Designing a nanobody against a Psychrobacter PrtN family protein

The target is a pyocin activator PrtN family protein from Psychrobacter: MTDTNTESILIERYQYNPLIPLKLVADDYLPEIKWETLKERARKQDLPFPVVIGGSKNRSTYHVNVKSLARWIDKVSADADKDHLSMQA

The starting nanobody, numbered sequentially rather than by an antibody scheme, is: QVQLVESGGGLVQVGGSLRLSCVVSGSLFSTATVGWYRQAPGKRREMVADIFKSGNTLYAGSVKGRFTISRDNAKKTSYLQMNNVKPEDTGVYYCRLLSWTAYWGQGTQVTVSS

This is the structural model for those sequences.
């Protein structure tokens, strides 16, 4: 569990908060998806990163762990790098 | 199909300036996060800067105040303005598009000479 350049940058961006409201993450990284759709995907675990769901039945809260966000960015970028190298031939 | 093409790399003297460009084909550009990464020989590729659809930006600490990322959605192009360059800025600079997944360009070499 080694900190990465990505994790350090994200920690600073999100004000050293280890749990980031999903809406803030989505405004940055998934801006094309409407909030109601994001919540539905979060409840179905159908987002590219895990979402922590809390609160009450009438007022759900949605948060993303900053380390999980960094891992997703690093993993998807690394996976694409491998695919990109094979496609450049 | 998404393709990214970087250009503008080359030789630049310490303290000088260089502007990199990344032209993206496809409609994904307008909603995606665009980033610049760099890789020096024998080192891991590291994030340099990101620019979100909103226009908000992130920078690695090592380039803050010296590099500026921008985007022109009409031209589907991202720019990385590199000012006051240092020897440690030498490396291959890659453009990356990020949405649900990521896409990379082929890279452009930047070499900082004294």
């Amino acid at each position: 569990m080694t900190d990465t350049n990505t994790e350090s940058i994200l920690i600073e961006r999100y004000q050293y908060n280890p749990l980031i409201p999903l809406k803030l993450v989505a405004d940055d990284y998934l801006p094309e998806i409407k909030w109601e759709t994001l919540k539905e995907r979060a409840r179905k675990q159908d987002l590219p990163f895990p979402v922590v769901i809390g609160g009450s039945k009438n007022r759900s809260t949605y948060h993303v762990n900053v380390k999980s966000l960094a891992r997703w960015i690093d993993k998807v970028s690394a996976d694409a790098d491998k695919d990109h190298l094979s496609m450049q031939a | 199909q998404v393709q990214l093409v970087e250009s503008g790399g080359g030789l630049v003297q310490v303290g000088g300036s260089l502007r990199l460009s990344c032209v993206v084909s496809g409609s994904l550009f307008s909603t995606a996060t665009v980033g610049w990464y760099r890789q020096a020989p024998g080192k891991r590729r590291e994030m340099v800067a990101d620019i979100f659809k909103s226009g908000n930006t992130l920078y690695a600490g090592s380039v803050k105040g010296r590099f500026t990322i921008s985007r022109d959605n009409a031209k589907k192009t991202s720019y990385l303005q590199m000012n006051n360059v240092k020897p440690e800025d030498t490396g291959v600079y890659y453009c990356r598009l990020l949405s649900w997944t990521a896409y990379w360009g082929q890279g452009t070499q930047v070499t900082v000479s004294s």

All structures here are computed, so read every effect on binding as a prediction and not a measurement.

The first variant is Leu58Phe + Tyr59Phe + Ser99Asp. The nanobody's Leu58, in CDR2, rests against target Ile9 and Arg13, while Tyr59 grazes target Ile9 and Ser99, in CDR3, grazes target Trp72. The calculation strongly disfavors the combination and finds no reliable binding mode. A bulkier ring at 58 or a charge beside the tryptophan could be responsible, but their effects can't be separated. The starting design remains the current lead.

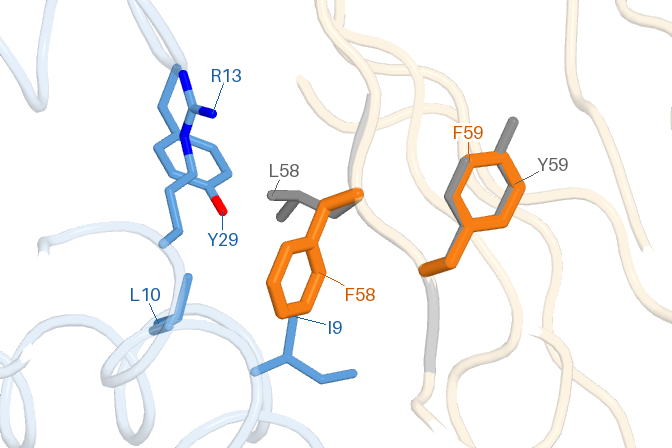
Leu58Phe + Tyr59Phe laid onto the earlier pose near target Ile9, Leu10, Arg13 and Tyr29, with old side chains gray, new ones orange and target residues blue. Each close-up shows one of several predicted models, with close polar atoms joined by dashes; only those that persist from model to model count as bonds in the text.

Next is Thr101Glu alone, at a CDR3 residue that only brushes target Val76. The predicted effect is negative. Glu101 finds no steady partner, and the nanobody loses Thr31's contact with target Glu32, Leu98's with Ile73, and Trp104's hydrogen bond to the Ser77 backbone. In this pose, the longer, charged side chain seems to unsettle the interface while adding nothing.

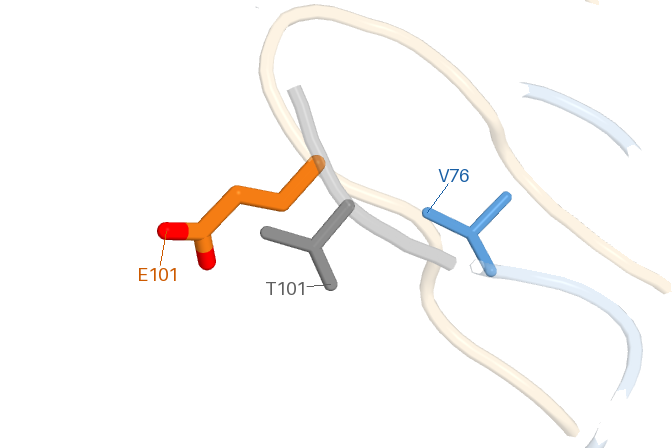
Thr101Glu beside target Val76.

Thr31Ser + Leu58Ile + Arg96Asn changes all three loops. Thr31 in CDR1 lies against target Glu32, Leu58 against Ile9 and Arg13, and Arg96 in CDR3 lightly touches Ile73 and Ser77. This variant underperforms in silico, with an uncertain pose. Shortening two side chains and moving the branch point of another may loosen the fit, though that is a guess.

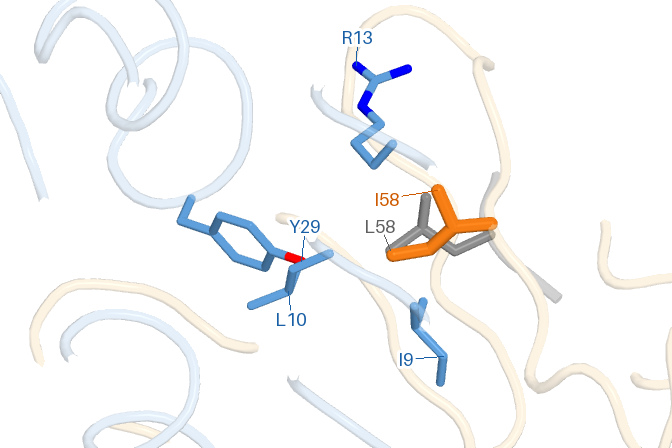
Leu58Ile with target Ile9, Leu10, Arg13 and Tyr29.

Phe52Ser + Asn56Arg + Leu58Val reworks CDR2 of the starting design. Phe52 leans on target Arg13, Asp28 and Tyr29, Asn56 just reaches Arg13, and Leu58 covers Ile9 and Arg13. The variant is favored by the calculation and becomes the current lead.

The nanobody shifts on the target. Ser52 only skims Arg13 and Asp28, Arg56 makes backbone-mediated hydrogen bonds with Arg13 despite their like charges, and Val58 meets Glu12 as well as Ile9 and Arg13. Elsewhere, nanobody Leu28 gains target Pro31 and Thr33 gains Tyr29, while Thr31, Lys53 and Leu98 lose their packing against Glu32, Pro31 and Trp72, respectively. Smaller side chains at 52 and 58 may let the loop seat differently, but the credit belongs to the set.

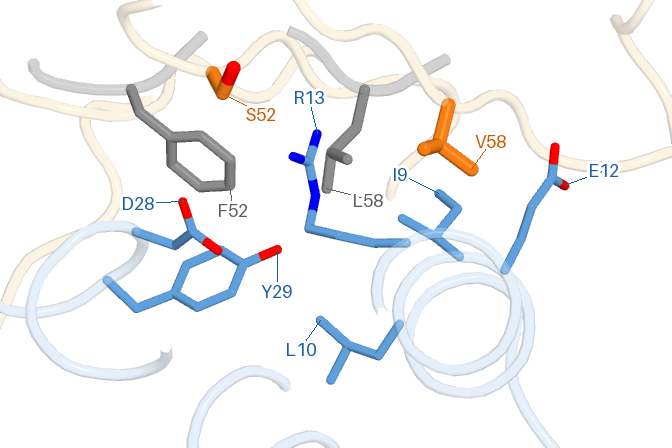
Leu58Val + Phe52Ser among target Ile9, Leu10, Glu12, Arg13, Asp28 and Tyr29.

On this lead comes Val58Glu + Leu98Glu + Ala102Ile. Val58 sits on target Ile9, Glu12 and Arg13, Leu98 in CDR3 on Tyr29 and Ile73, and Ala102 grazes Val76. The set is predicted to destabilize the complex severely, and no dependable pose emerges. Two hydrophobic contact residues become carboxylates, which are costly to shield from water, and one would lie near the target's own Glu12. That is a plausible cause, although the larger Ile102 may contribute.

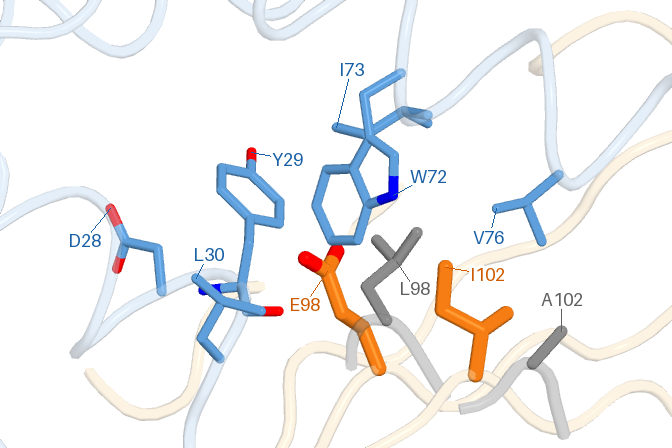
Leu98Glu + Ala102Ile laid onto the earlier pose, with target Tyr29, Leu30, Trp72, Ile73 and Val76.

In Ser52Asp + Arg96Ile + Trp100Tyr, the outgoing Ser52 skims target Arg13 and Asp28. Arg96, in the current pose, hydrogen-bonds to Ser77 and the Ile73 backbone and lies against Val76. Trp100 in CDR3 nestles among target Leu30, Ile33, Leu47 and Pro48, with its backbone bonded to Glu32. The predicted effect is strongly negative, and the nanobody has no well-defined placement. Each substitution has a possible cost: Asp52 brings an acid near target Asp28, isoleucine can't make arginine's side-chain hydrogen bonds, and tyrosine offers less hydrophobic surface than tryptophan.

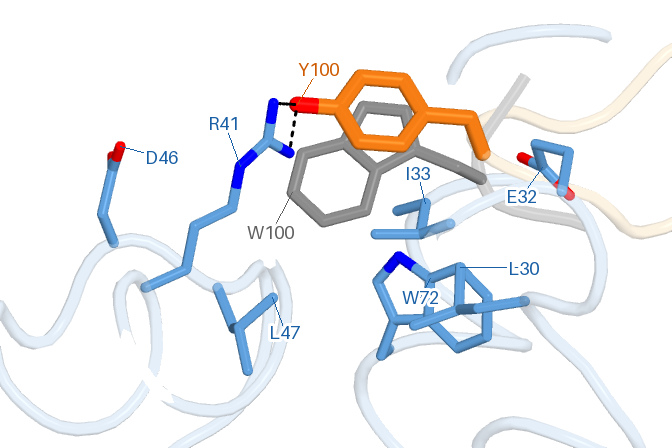
Trp100Tyr with target Leu30, Glu32, Ile33, Arg41, Leu47 and Trp72.

Val58Leu restores the original residue where valine contacts target Ile9, Glu12 and Arg13. It underperforms badly in silico, leaving no trustworthy pose. As a single substitution, it shows that the calculation prefers valine to leucine in this lead. Leucine was accommodated in the starting design, so the likely explanation is that the shifted pose with Ser52 and Arg56 has less room for it.

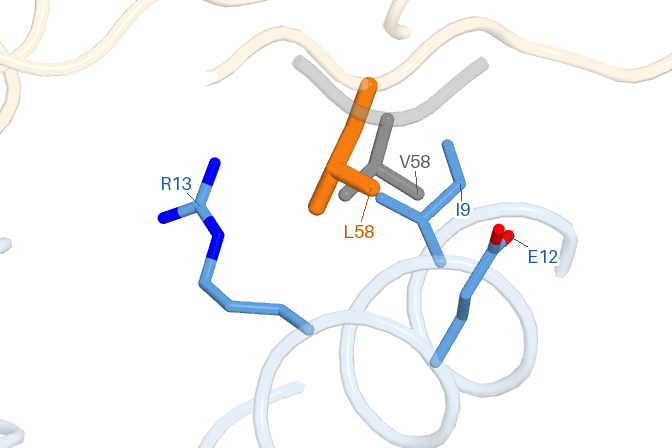
Val58Leu against target Ile9, Glu12 and Arg13.

Thr101Glu is now tried on the current lead, where the Thr101 backbone hydrogen-bonds to target Glu32. The predicted effect is essentially neutral, and the lead is unchanged. Glu101 keeps that bond, which needs no particular side chain, and neighboring Trp100 gains packing against Glu32. The same substitution was disfavored in the starting design, so its cost appears to depend on the pose.

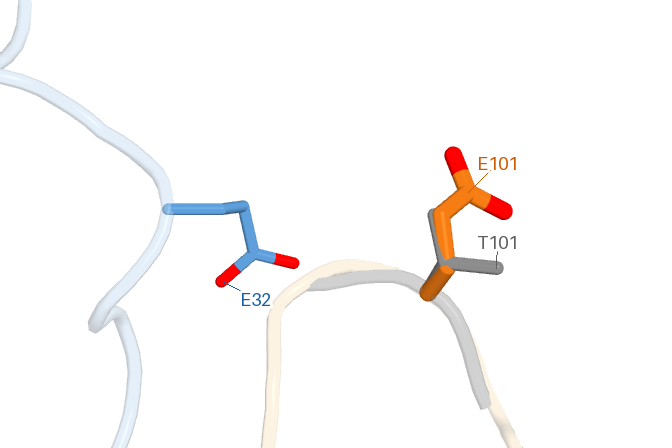
Thr101Glu next to target Glu32.

Arg56Asn + Val58Gln + Leu98Arg replaces the arginine bonded to target Arg13, the valine on Ile9, Glu12 and Arg13, and the leucine on Tyr29 and Ile73. The calculation disfavors it heavily and can't settle on a binding mode. As with the glutamates, polar residues at 58 and 98 probably suit those largely hydrophobic spots poorly, but losing Arg56 may matter too.

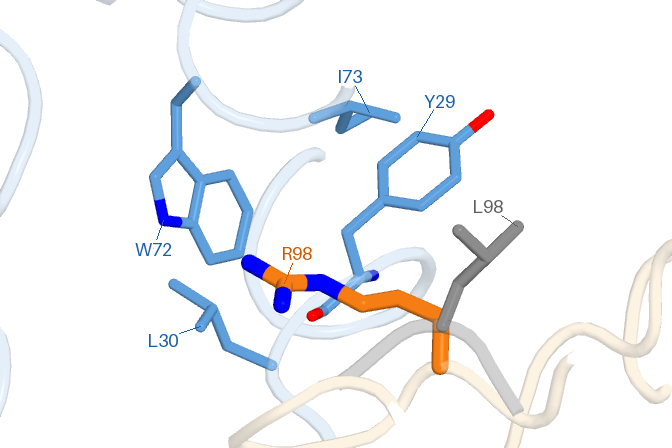
Leu98Arg laid onto the earlier pose among target Tyr29, Leu30, Trp72 and Ile73.

Ser30Asp + Thr33Asn + Thr101Glu follows. In CDR1, Ser30 has no steady target contact, while Thr33 hydrogen-bonds to the backbone of target Asp28 and lies against Tyr29. Thr101 has its backbone bond to Glu32. This variant is predicted to stabilize the complex greatly, and all three substitutions are carried forward.

Asp30 still has no steady partner, Asn33 keeps threonine's interactions, and Glu101 now just brushes target Val76. The pose moves again, with new packing of nanobody Thr31 on target Pro31, Glu46 on Asn5 and Asp50 on Tyr29. Nanobody Leu28 leaves Pro31, and hydrogen bonds from the Arg45 backbone to Asp81 and from Glu46 to Asn5 disappear. Since Thr101Glu alone was neutral on the same lead, the CDR1 pair probably contributes, perhaps by reseating the loop. The substituted residues' own contacts don't explain so large a gain.

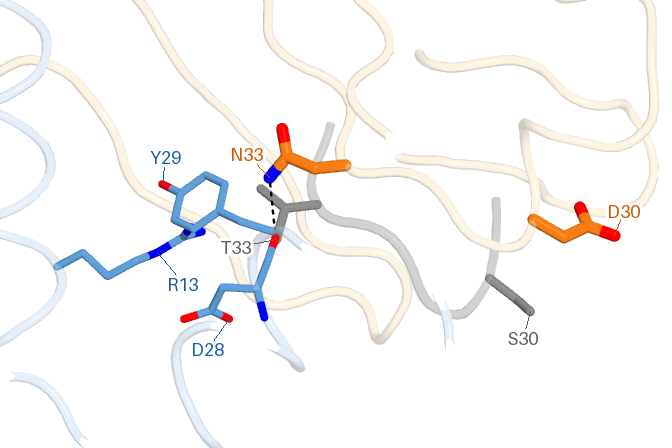
Thr33Asn + Ser30Asp with target Arg13, Asp28 and Tyr29.

The new lead is the base for Val34Ile + Trp100Leu + Ala102Arg. Val34 has no steady target contact, Trp100 spans target Leu30, Pro31, Ile33, Leu47 and Pro48, and Ala102 rests on Val76. The predicted effect is sharply negative, with no credible pose. Leucine probably can't cover the surface that the indole does, and arginine is a long, charged replacement for a methyl group facing valine.

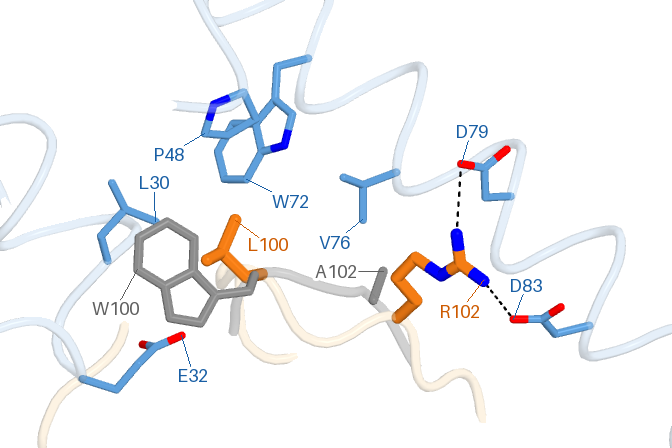
Trp100Leu + Ala102Arg with target Leu30, Glu32, Pro48, Trp72, Val76 and Asp79.

Ser54Lys + Ala102Ile + Tyr103Phe involves a CDR2 serine with no steady partner, the alanine on target Val76, and a CDR3 tyrosine that grazes target Ala80. It falls far below the lead in silico and yields no reliable placement. Every variant that enlarges Ala102 has been disfavored, which suggests limited room there, though each also carries other substitutions.

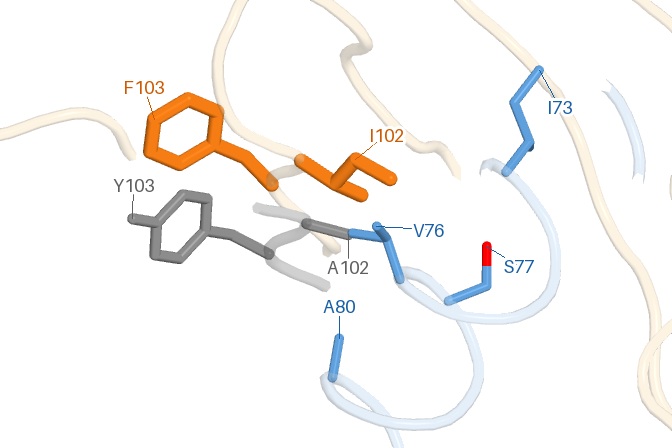
Ala102Ile + Tyr103Phe along target Ile73, Val76, Ser77 and Ala80.

Then comes Thr31Ser + Arg56Leu + Arg96Thr. Thr31 now lies on target Pro31. Arg56 forms a salt bridge with target Asp28 and bonds through its backbone to Arg13, while Arg96 is back to lightly touching Ile73 and Ser77. The variant is strongly disfavored by the calculation, and its pose is unresolved. Leucine can't keep the salt bridge, which makes it a reasonable suspect, but the two shortened side chains could also be involved.

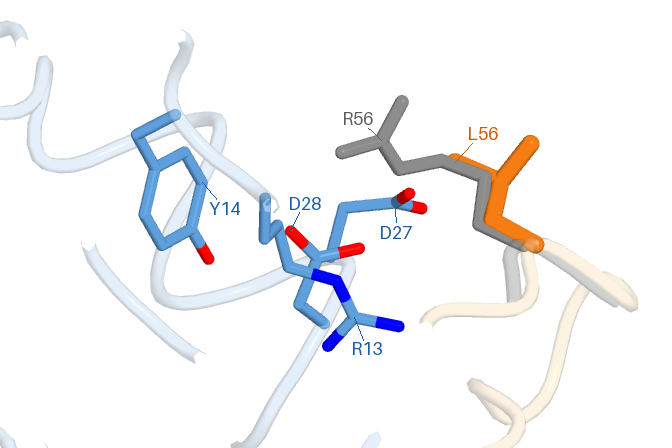
Arg56Leu laid onto the earlier pose near target Arg13, Tyr14, Asp27 and Asp28.

Thr31Asn changes only the CDR1 residue resting on target Pro31. It outperforms the lead in silico and replaces it. Asn31 rests on the same proline, so the contacts don't reveal why. Its amide may fit this edge of the interface better or favor a useful loop shape.

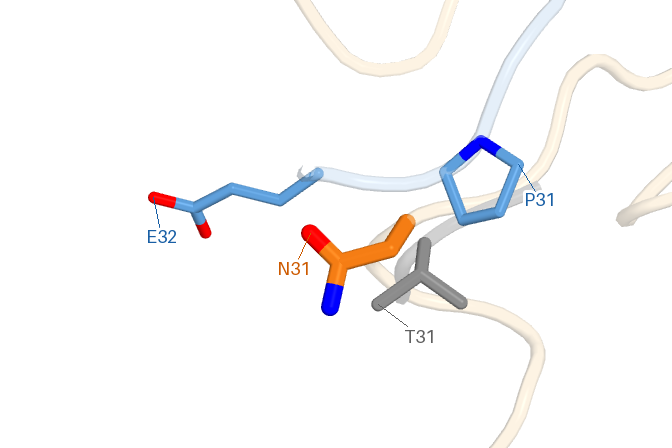
Thr31Asn beside target Pro31 and Glu32.

Asp50Gly + Leu98Ile + Glu101Asp is built on that design. Asp50 in CDR2 makes a salt bridge with target Arg13, and both hydrogen-bonds to and lies against Tyr29. Leu98 rests on target Trp72, and Glu101 brushes Val76. The set is predicted to be highly destabilizing, with no convincing pose. Glycine removes all of Asp50's side-chain interactions, which seems the likeliest cause, though the two conservative substitutions aren't cleared.

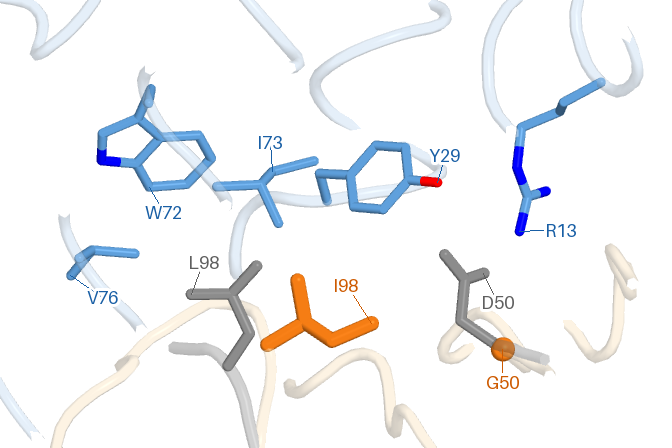
Leu98Ile + Asp50Gly laid onto the earlier pose with target Arg13, Tyr29, Trp72, Ile73 and Val76.

In Lys53Leu + Tyr59Arg + Arg96Gln, the outgoing CDR2 lysine hydrogen-bonds to the backbone of target Ala26, Asp27 and Leu30. Tyr59 has no steady contact, and Arg96 lightly touches Ile73 and Ser77. The predicted effect is large and negative. Leu53 lies on target Pro31 instead, Arg59 grazes Ile9 and Glu12, and Gln96 hydrogen-bonds to Ser77. Nanobody Asn31 moves from Pro31 to Glu32, Asn33 loses its bond to the Asp28 backbone, and Asp50 loses its packing on Tyr29. Lysine's ammonium group suits a cluster of backbone carbonyls, and the new contacts apparently can't make up for losing that anchor and the interactions around it.

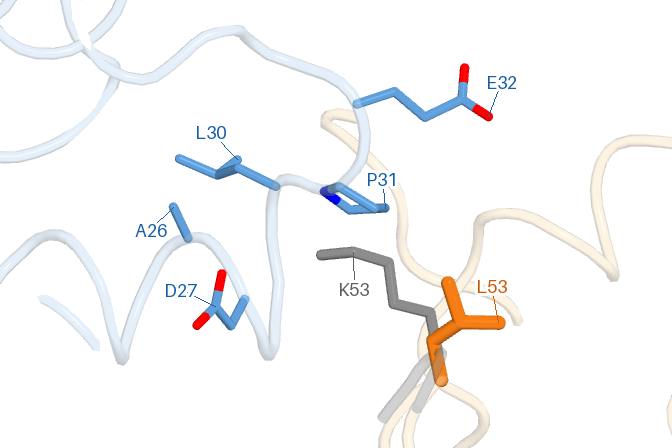
Lys53Leu with target Ala26, Asp27, Leu30, Pro31 and Glu32.

The best design overall carries Ser30Asp + Thr31Asn + Thr33Asn + Phe52Ser + Asn56Arg + Leu58Val + Thr101Glu. It far outperforms the start in silico, and its interface is modeled with confidence: QVQLVESGGGLVQVGGSLRLSCVVSGSLFDNANVGWYRQAPGKRREMVADISKSGRTVYAGSVKGRFTISRDNAKKTSYLQMNNVKPEDTGVYYCRLLSWEAYWGQGTQVTVSS

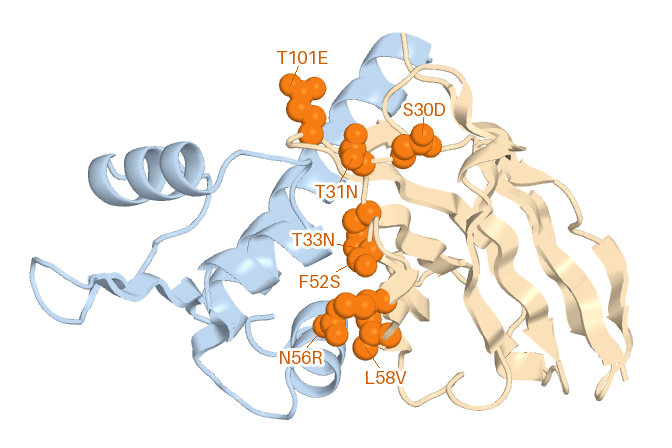
The final complex, with the target pale blue, the nanobody pale orange and side chains that differ from the start as orange spheres.

Against this target, the predictions favor a polar network around its Arg13 and its Ala26 to Pro31 stretch. On the nanobody, that means an acid at 50 for target Arg13 and Tyr29, lysine at 53 for the backbone carbonyls, and arginine at 56 for Asp28, with a small serine at 52. Asparagine at 33 bonds to the target's Asp28 backbone, and asparagine at 31 sits on its Pro31.

The favored hydrophobic contacts are closely sized: nanobody Val58 on target Ile9, Glu12 and Arg13, Leu98 on Trp72, Ala102 on Val76, and Trp100 among Leu30, Pro31, Ile33, Arg41, Leu47 and Pro48. The framework takes part too, though it was never varied. Its Met47 contacts target Asn5 and Ile9, Trp104 lies along Ser77, Ala80 and Asp81, and Arg45 and Lys64 form salt bridges with Asp81 and Glu12, respectively.

The predictions argue against longer or polar residues at nanobody position 58, charge at 98, a smaller residue at 100, bulk at 102, and removing the charges at 50, 53 or 56. Only the preferences for Val58 over leucine and Asn31 over threonine rest on single substitutions, so treat the others as inferences from combined changes.